The target was a GPP34 family phosphoprotein from Mycobacteriaceae. Its binding site was a mostly helical surface bordered by loops, and the binder was a 64-residue minibinder.

Target sequence: MPQIAEDLLLLLLNNASGRPLLDKNRRSQALAAAIVLDLALAQRVRPATHGEPAKAGHLLVLQAPDIGDPVLDRAIHRLRRRPMDPAEAITKVGRGVNSQMLHRLEITGDIHTVRMGNRLFPEKYWPVTNNERANAVRQGVTDALFHYTAPSPSTAAIIAVLHGVNGFDAILSLDPVGKQQVSRWSQTIADGGWAAQTRDNRGPAVNLAVTAAVIAAALHSMN

Starting binder: NKKQELKMLRRMAEGIKEHFPDAKEEVDELERLIDEAERSDNPEELIDEIFKKLRKLIRKIIFS

Predicted structure:
Amino acid sequence: MPQIAEDLLLLLLNNASGRPLLDKNRRSQALAAAIVLDLALAQRVRPATHGEPAKAGHLLVLQAPDIGDPVLDRAIHRLRRRPMDPAEAITKVGRGVNSQMLHRLEITGDIHTVRMGNRLFPEKYWPVTNNERANAVRQGVTDALFHYTAPSPSTAAIIAVLHGVNGFDAILSLDPVGKQQVSRWSQTIADGGWAAQTRDNRGPAVNLAVTAAVIAAALHSMN
Amino acid sequence: NKKQELKMLRRMAEGIKEHFPDAKEEVDELERLIDEAERSDNPEELIDEIFKKLRKLIRKIIFS
Repeated sequence: MPQIAEDLLLLLLNNASGRPLLDKNRRSQALAAAIVLDLALAQRVRPATHGEPAKAGHLLVLQAPDIGDPVLDRAIHRLRRRPMDPAEAITKVGRGVNSQMLHRLEITGDIHTVRMGNRLFPEKYWPVTNNERANAVRQGVTDALFHYTAPSPSTAAIIAVLHGVNGFDAILSLDPVGKQQVSRWSQTIADGGWAAQTRDNRGPAVNLAVTAAVIAAALHSMN
Repeated sequence: NKKQELKMLRRMAEGIKEHFPDAKEEVDELERLIDEAERSDNPEELIDEIFKKLRKLIRKIIFS
């Protein structure tokens, strides 16, 4: 289940109108990055380290049977051919990702589609149906950034992605002091500070933290 | 709210020291800078330095 990508999309839909937030390009990059981080949490993707045949920071896909999730398996198939530069990976996973993830959240029952307008100017909106889930995601992000609580792995990944695309302005109303605070703390989280406080939970959490740092840097370079 | 920011930096530094004893010297330096920033009337430069050193320490731990 691509929980990071699902929760990120719920955060990127306006609560009242169901209109997507962020421009389509940054939203596609963010959702693609979130899917890669879901794969990292599932231990199906990791960045190469120095001393390996692949260039350090290039993404490696673990050779294993398909997960059985259409979203995750599509991303695996796009990434598995060779070690891949993270920006290229985000681009390849990002093709068609907006409609893919909107369709996914319709199937889960977390959003629904409203068709409006007329034949000349048709419009679609995606109001959130599961407000409890959407509110919990938002609360987790604001708790981490403003109450300095340790984020869950999923919340930390969302913050790292939003930091990388400079997307906090789309979801938070901040004065200059708040912007500085969010910038400093989201950078600390994106670097893996949340995982540095928790020893002995190695495997998936550490792989997520390392991969999120690589992905956030790639997103920054693309914007 | 720099006072609250410094409290949270101290919490993170203490968590790192608890879980990564080999980082004790780096954390002790961070704690010293946090103490100095708490006493300063204009701590912004010290806070910037604390974040820079913290970033280096986190990257060392996570990518080691």

The site ran from Y148 past R184, W185 and T188 to D191, a stretch of glycines and alanines, and the nonpolar V210, A213 and V214. The binder met it with helices 1 and 3. Structures and effects on binding were both evaluated in silico by a model, not measured. Each round changed the parent sequence, the best design up to that point, and was compared with it.

## Round 1: R55N

Binder R55, in helix 3, lay against target Q187 and formed a salt bridge with D191. With R55N, predicted affinity was higher, and this design became the parent sequence. The asparagine rested on target T188 and hydrogen-bonded to it, while binder I58 gained contact with target A196 and binder I16 loosened from it. A short, neutral amide probably suited the nearby threonine hydroxyl better than the long arginine had.

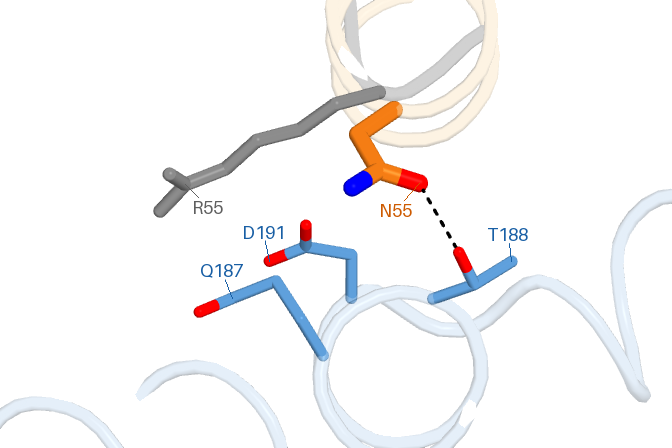
R55N beside target Q187, T188 and D191, with the old side chain gray, the new one orange and target residues blue. In every panel, a dashed line is a polar contact in that particular model; a bond that most other predictions lack is treated as absent in the text.

## Round 2: R59N

One helical turn along, binder R59 also formed a salt bridge with target D191. The change R59N scored far below the parent sequence. The asparagine found no lasting partner on the target, probably lacking both the reach and the charge to engage the aspartate.

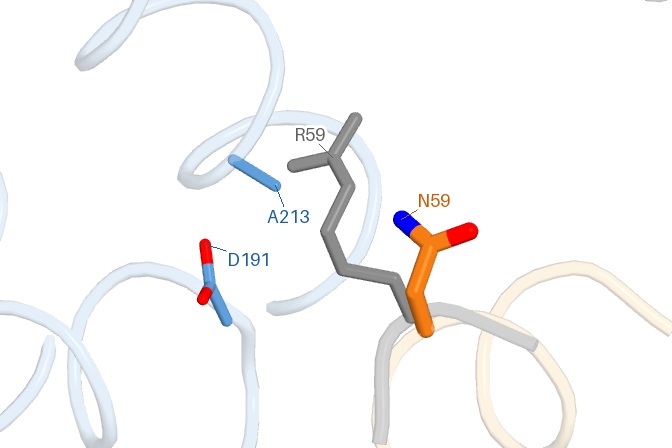
R59N with target D191 and A213.

## Round 3: E44M and N55E

E44M replaced a helix 3 glutamate that hydrogen-bonded to target Q180 and paired with R184, and N55E replaced the partner of target T188. Predicted affinity was much lower. M44 made no persistent contact, and E55 put a negative charge near target D191, against which binder R59 no longer packed. A lost salt bridge and a new repulsion were both plausible causes, but their effects could not be separated.

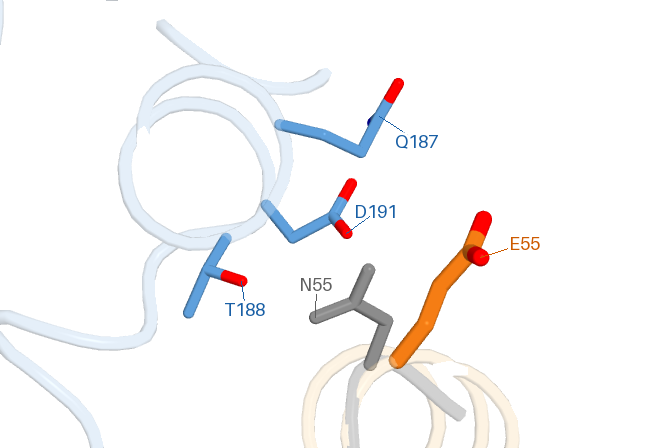
N55E with target Q187, T188 and D191.

## Round 4: I16V

I16V shortened a helix 1 side chain that only grazed target A196 and Q197. The variant was predicted to bind far worse. Valine still brushed A196, so the contacts did little to explain so large a loss.

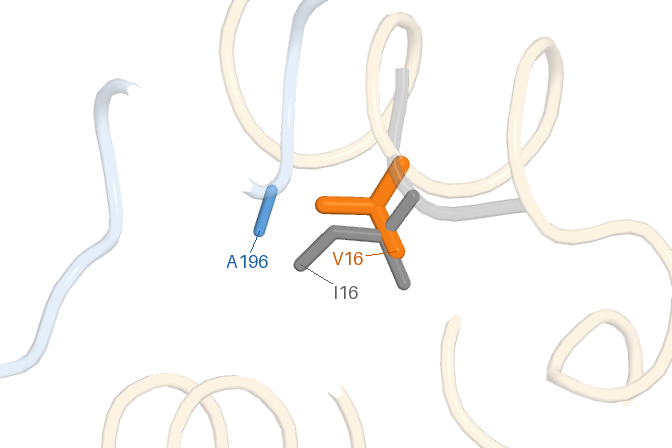
I16V with target A196.

## Round 5: I58N and R59K

Binder I58 covered target D191, G192, G193 and A196, and its neighbor R59 paired with D191. Together, I58N and R59K scored far below the parent sequence. Lysine preserved the salt bridge, whereas N58 retained only G193. Suspicion therefore fell on placing a polar amide over a surface suited to nonpolar packing, although a cost from lysine could not be excluded.

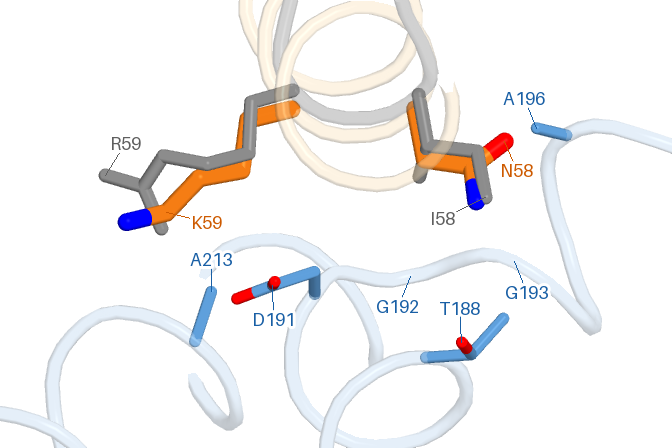
I58N and R59K with target T188, D191, G192, G193, A196 and A213.

## Round 6: I58R

I58R put a long, charged side chain in place of the isoleucine lying over target G192 and G193. Predicted affinity fell steeply. The binder could not be placed reliably, so no new contacts could be read. Glycines let a partner approach the backbone closely, and arginine may have been too large and polar for that space.

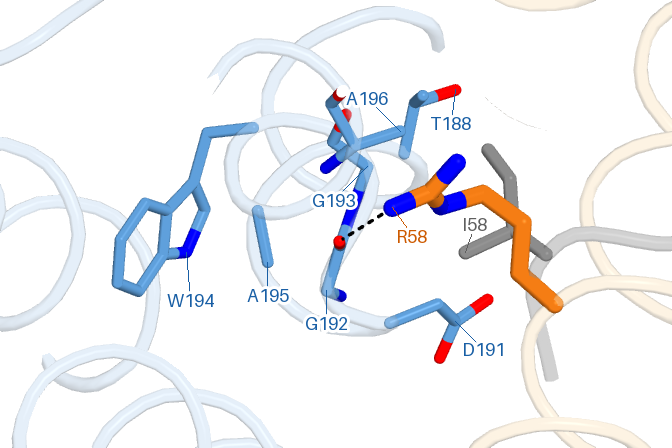
I58R with target T188, D191, G192, G193, W194, A195 and A196.

## Round 7: I16A and L54Y

I16A trimmed the helix 1 residue near target A196 and Q197, while L54Y enlarged a helix 3 residue that just reached target T188. This pair was predicted to bind much worse. Y54 lay against T188 and G193 and hydrogen-bonded to the G193 backbone, and A16 still skimmed A196. Elsewhere, binder E5 and F51 gained contacts while M12, H19 and I58 lost some. Given round 4, shortening I16 may have been enough to cause the loss, but the bulky tyrosine could also have disturbed the fit.

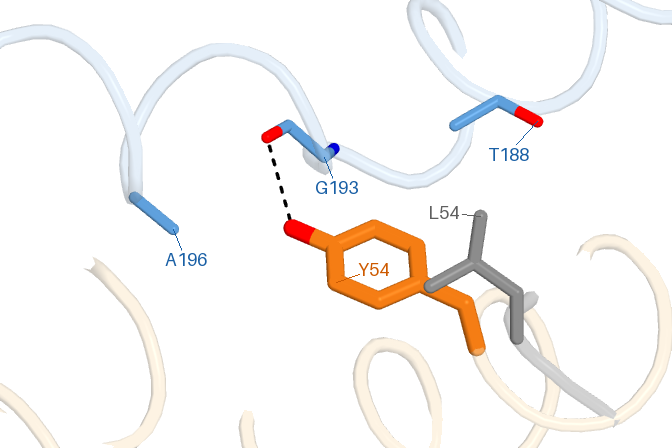
L54Y with target T188, G193 and A196.

## Round 8: M8R and H19Q

M8R and H19Q both lay in helix 1. M8 had rested on target Y148 and W185, while H19 had touched Q197, T198 and R199 and hydrogen-bonded to the Q197 backbone. The design scored above the parent sequence and replaced it.

R8 kept both aromatic contacts and added hydrogen bonds to the backbone of target A144 and T149, whereas Q19 touched only R199. Binder E5 and L9 gained contacts with target W185, while binder F20 lost A196 and E44 lost its hydrogen bond to Q180. Arginine plausibly packed like methionine along its stem while offering its tip to backbone carbonyls, but neither change was tested alone.

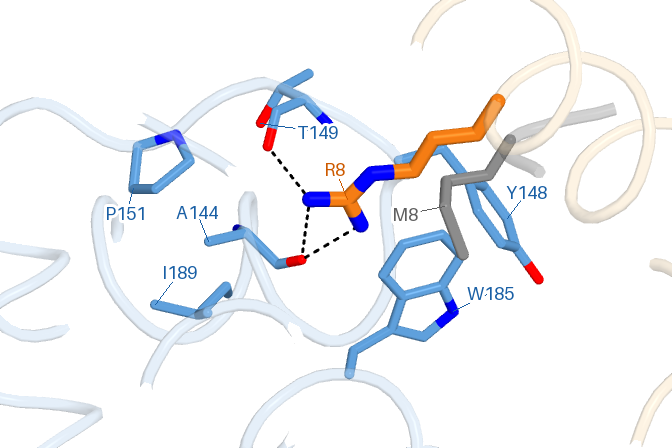
M8R with target A144, Y148, T149, P151, W185 and I189.

## Round 9: R11K and D22G

R11K altered a helix 1 residue at the fringe of target Y148 and Q197, and D22G a loop residue with no regular target partner. Predicted affinity was essentially unchanged, and the parent sequence was kept. Neither new residue held a contact, suggesting that these positions contributed little to recognition.

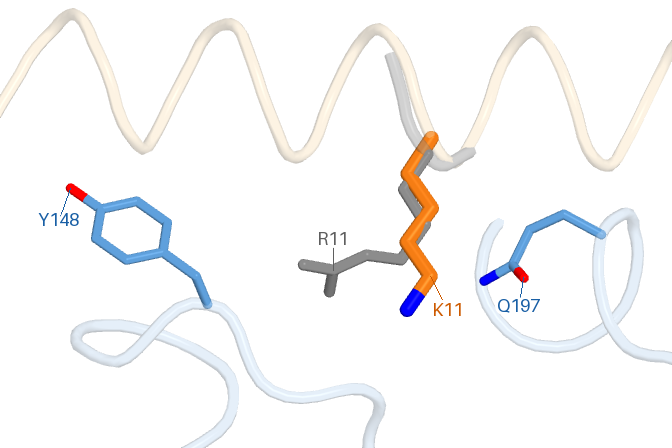
R11K with target Y148 and Q197.

## Round 10: E18A

Binder E18, in helix 1, had no sustained contact with the target. E18A scored about level with the parent sequence and was not adopted. Alanine also stayed clear of the target and presumably maintained the helix.

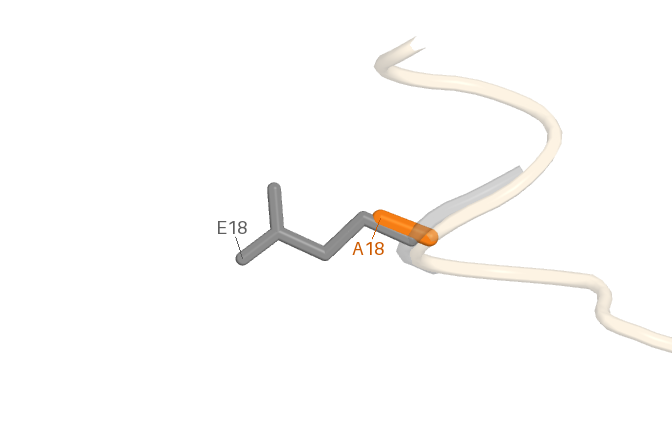
E18A, with no target residue close enough to be drawn.

## Round 11: N1S

N1S changed the binder's first residue, which lightly touched target Y148. The variant was predicted to bind about as well as before and was set aside. S1 made a backbone hydrogen bond to Y148, but such a bond may be worth little at a flexible chain end.

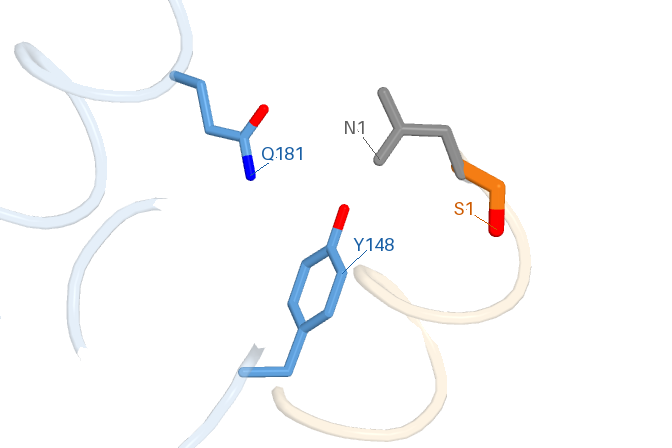
N1S with target Y148 and Q181.

## Round 12: L54M and N55S

L54M and N55S changed adjacent helix 3 residues, the first grazing target T188 and the second hydrogen-bonded to it. Predicted affinity was lower. M54 had no stable contact, and S55 bonded to target D191 instead. Binder F20 regained target A196, but M12 lost W185 and F63 lost V210. Giving up T188 was a likely cost, consistent with round 1, although L54M may have shared the responsibility.

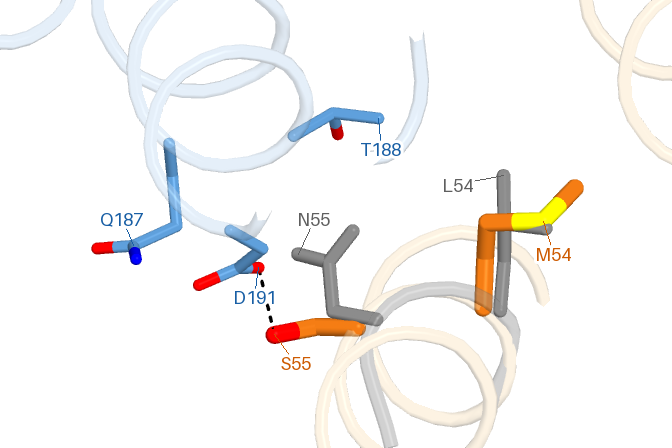
N55S and L54M with target Q187, T188 and D191.

## Round 13: I58L

In the current parent sequence, binder I58 lay over target D191, G192 and G193. I58L left predicted affinity about the same and was not carried forward. Leucine kept D191 and G193. Binder R8 gained a hydrogen bond to target Q197 and E14 a salt bridge to R199, while binder I62 lost G192 and F63 lost V210. Beside rounds 5 and 6, this suggested that nonpolar character and size mattered more here than exact branching.

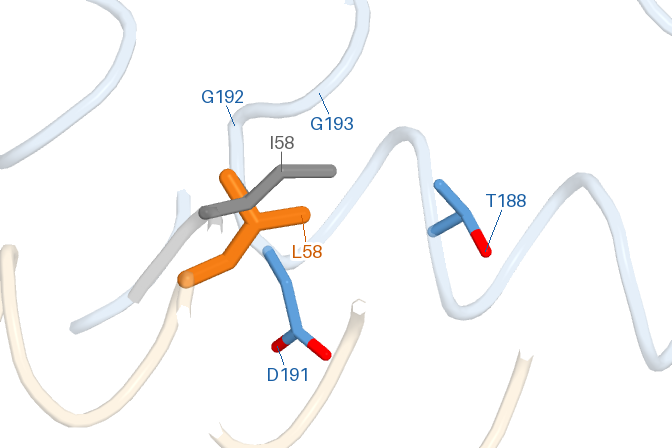
I58L with target T188, D191, G192 and G193.

## Round 14: N1S and I58L

N1S, near target Y148, was next combined with I58L, over the target's glycines. The combination scored on a par with the parent sequence, which stayed in place. The contact shifts of rounds 11 and 13 both reappeared, with no sign that these distant changes reinforced each other.

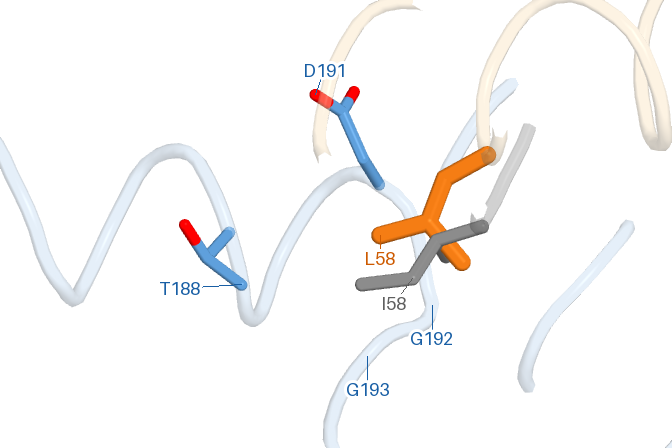
I58L in the double variant, with target T188, D191, G192 and G193.

## Round 15: Q4M and I62R

Q4M changed a helix 1 residue resting on target Y148, and I62R a helix 3 residue set among target G192, A195, A209 and V210. The design was predicted to bind neither better nor worse, and neither change was kept. M4 stayed on Y148. R62 lay along V210 and A213 and hydrogen-bonded to the D191 backbone, while binder F63 lost V210. The new contacts may have offset the lost packing, though opposing effects of the two changes were also possible.

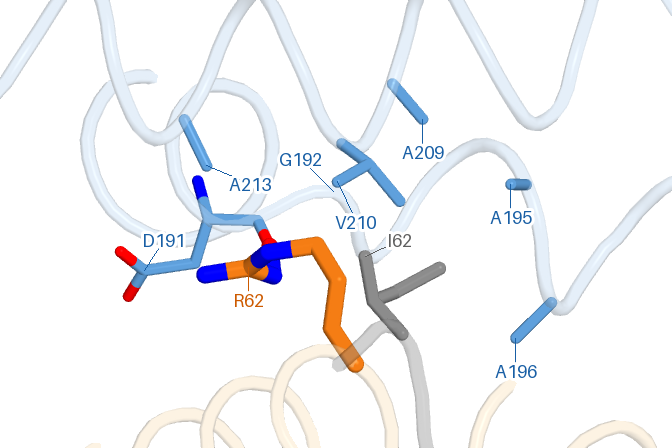
I62R with target D191, G192, A195, A196, A209, V210 and A213.

## Round 16: R59H

R59H replaced the helix 3 arginine paired with target D191. It scored below the parent sequence. Histidine, shorter and mostly uncharged, made no lasting contact, which again pointed to the value of a positive charge within reach of D191.

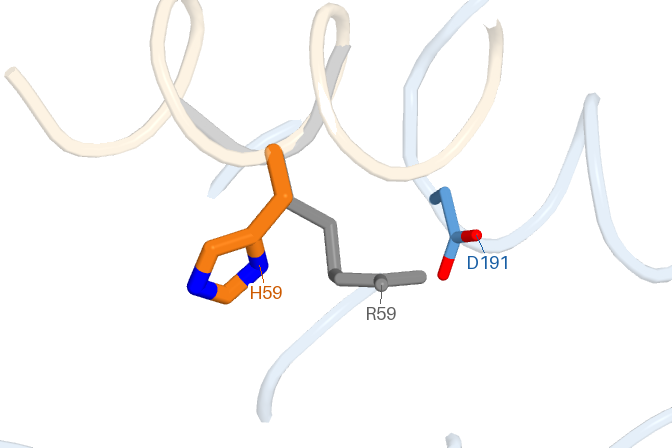
R59H with target D191.

## The final design and its target

The best design was the one from round 8, carrying M8R, H19Q and R55N. Its predicted affinity was far higher than that of the starting binder, and its interface was modelled with confidence.

Final binder: NKKQELKRLRRMAEGIKEQFPDAKEEVDELERLIDEAERSDNPEELIDEIFKKLNKLIRKIIFS

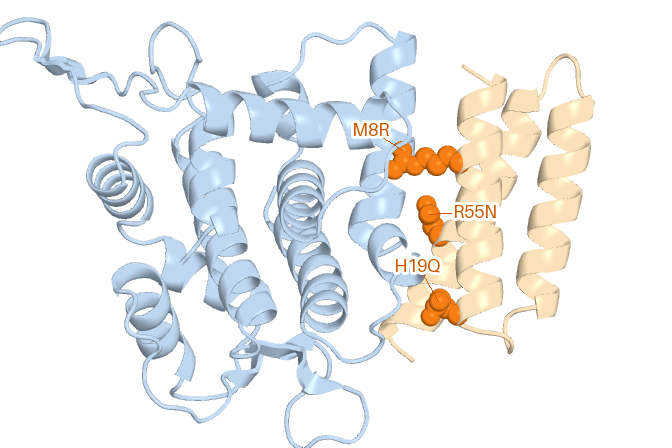
The final complex, with the target pale blue, the binder pale orange and the side chains that differ from the start as orange spheres.

On binder helix 3, the predictions favored a neutral asparagine at 55 for target T188, isoleucine or leucine at 58 over the glycines, and arginine at 59 for D191. On helix 1, they favored isoleucine at 16, despite its modest contact, and R8 together with Q19, with the arginine lying along target Y148 and W185 and reaching the backbone beyond.

Other parts of the modelled interface were never changed in isolation. The binder's acidic E5, E44 and D48 surrounded target R184, its nonpolar L9, M12 and F51 covered W185, and I62 and F63 met the patch around V210.

The predictions argued against shortening binder I16, placing arginine at 58, or giving up the salt bridge at 59. Less certainly, because the evidence came from paired changes, they disfavored a polar amide at 58, glutamate or serine at 55, and loss of the acid at 44. Changes at the peripheral positions 1, 11, 18 and 22 were tolerated but brought no predicted gain.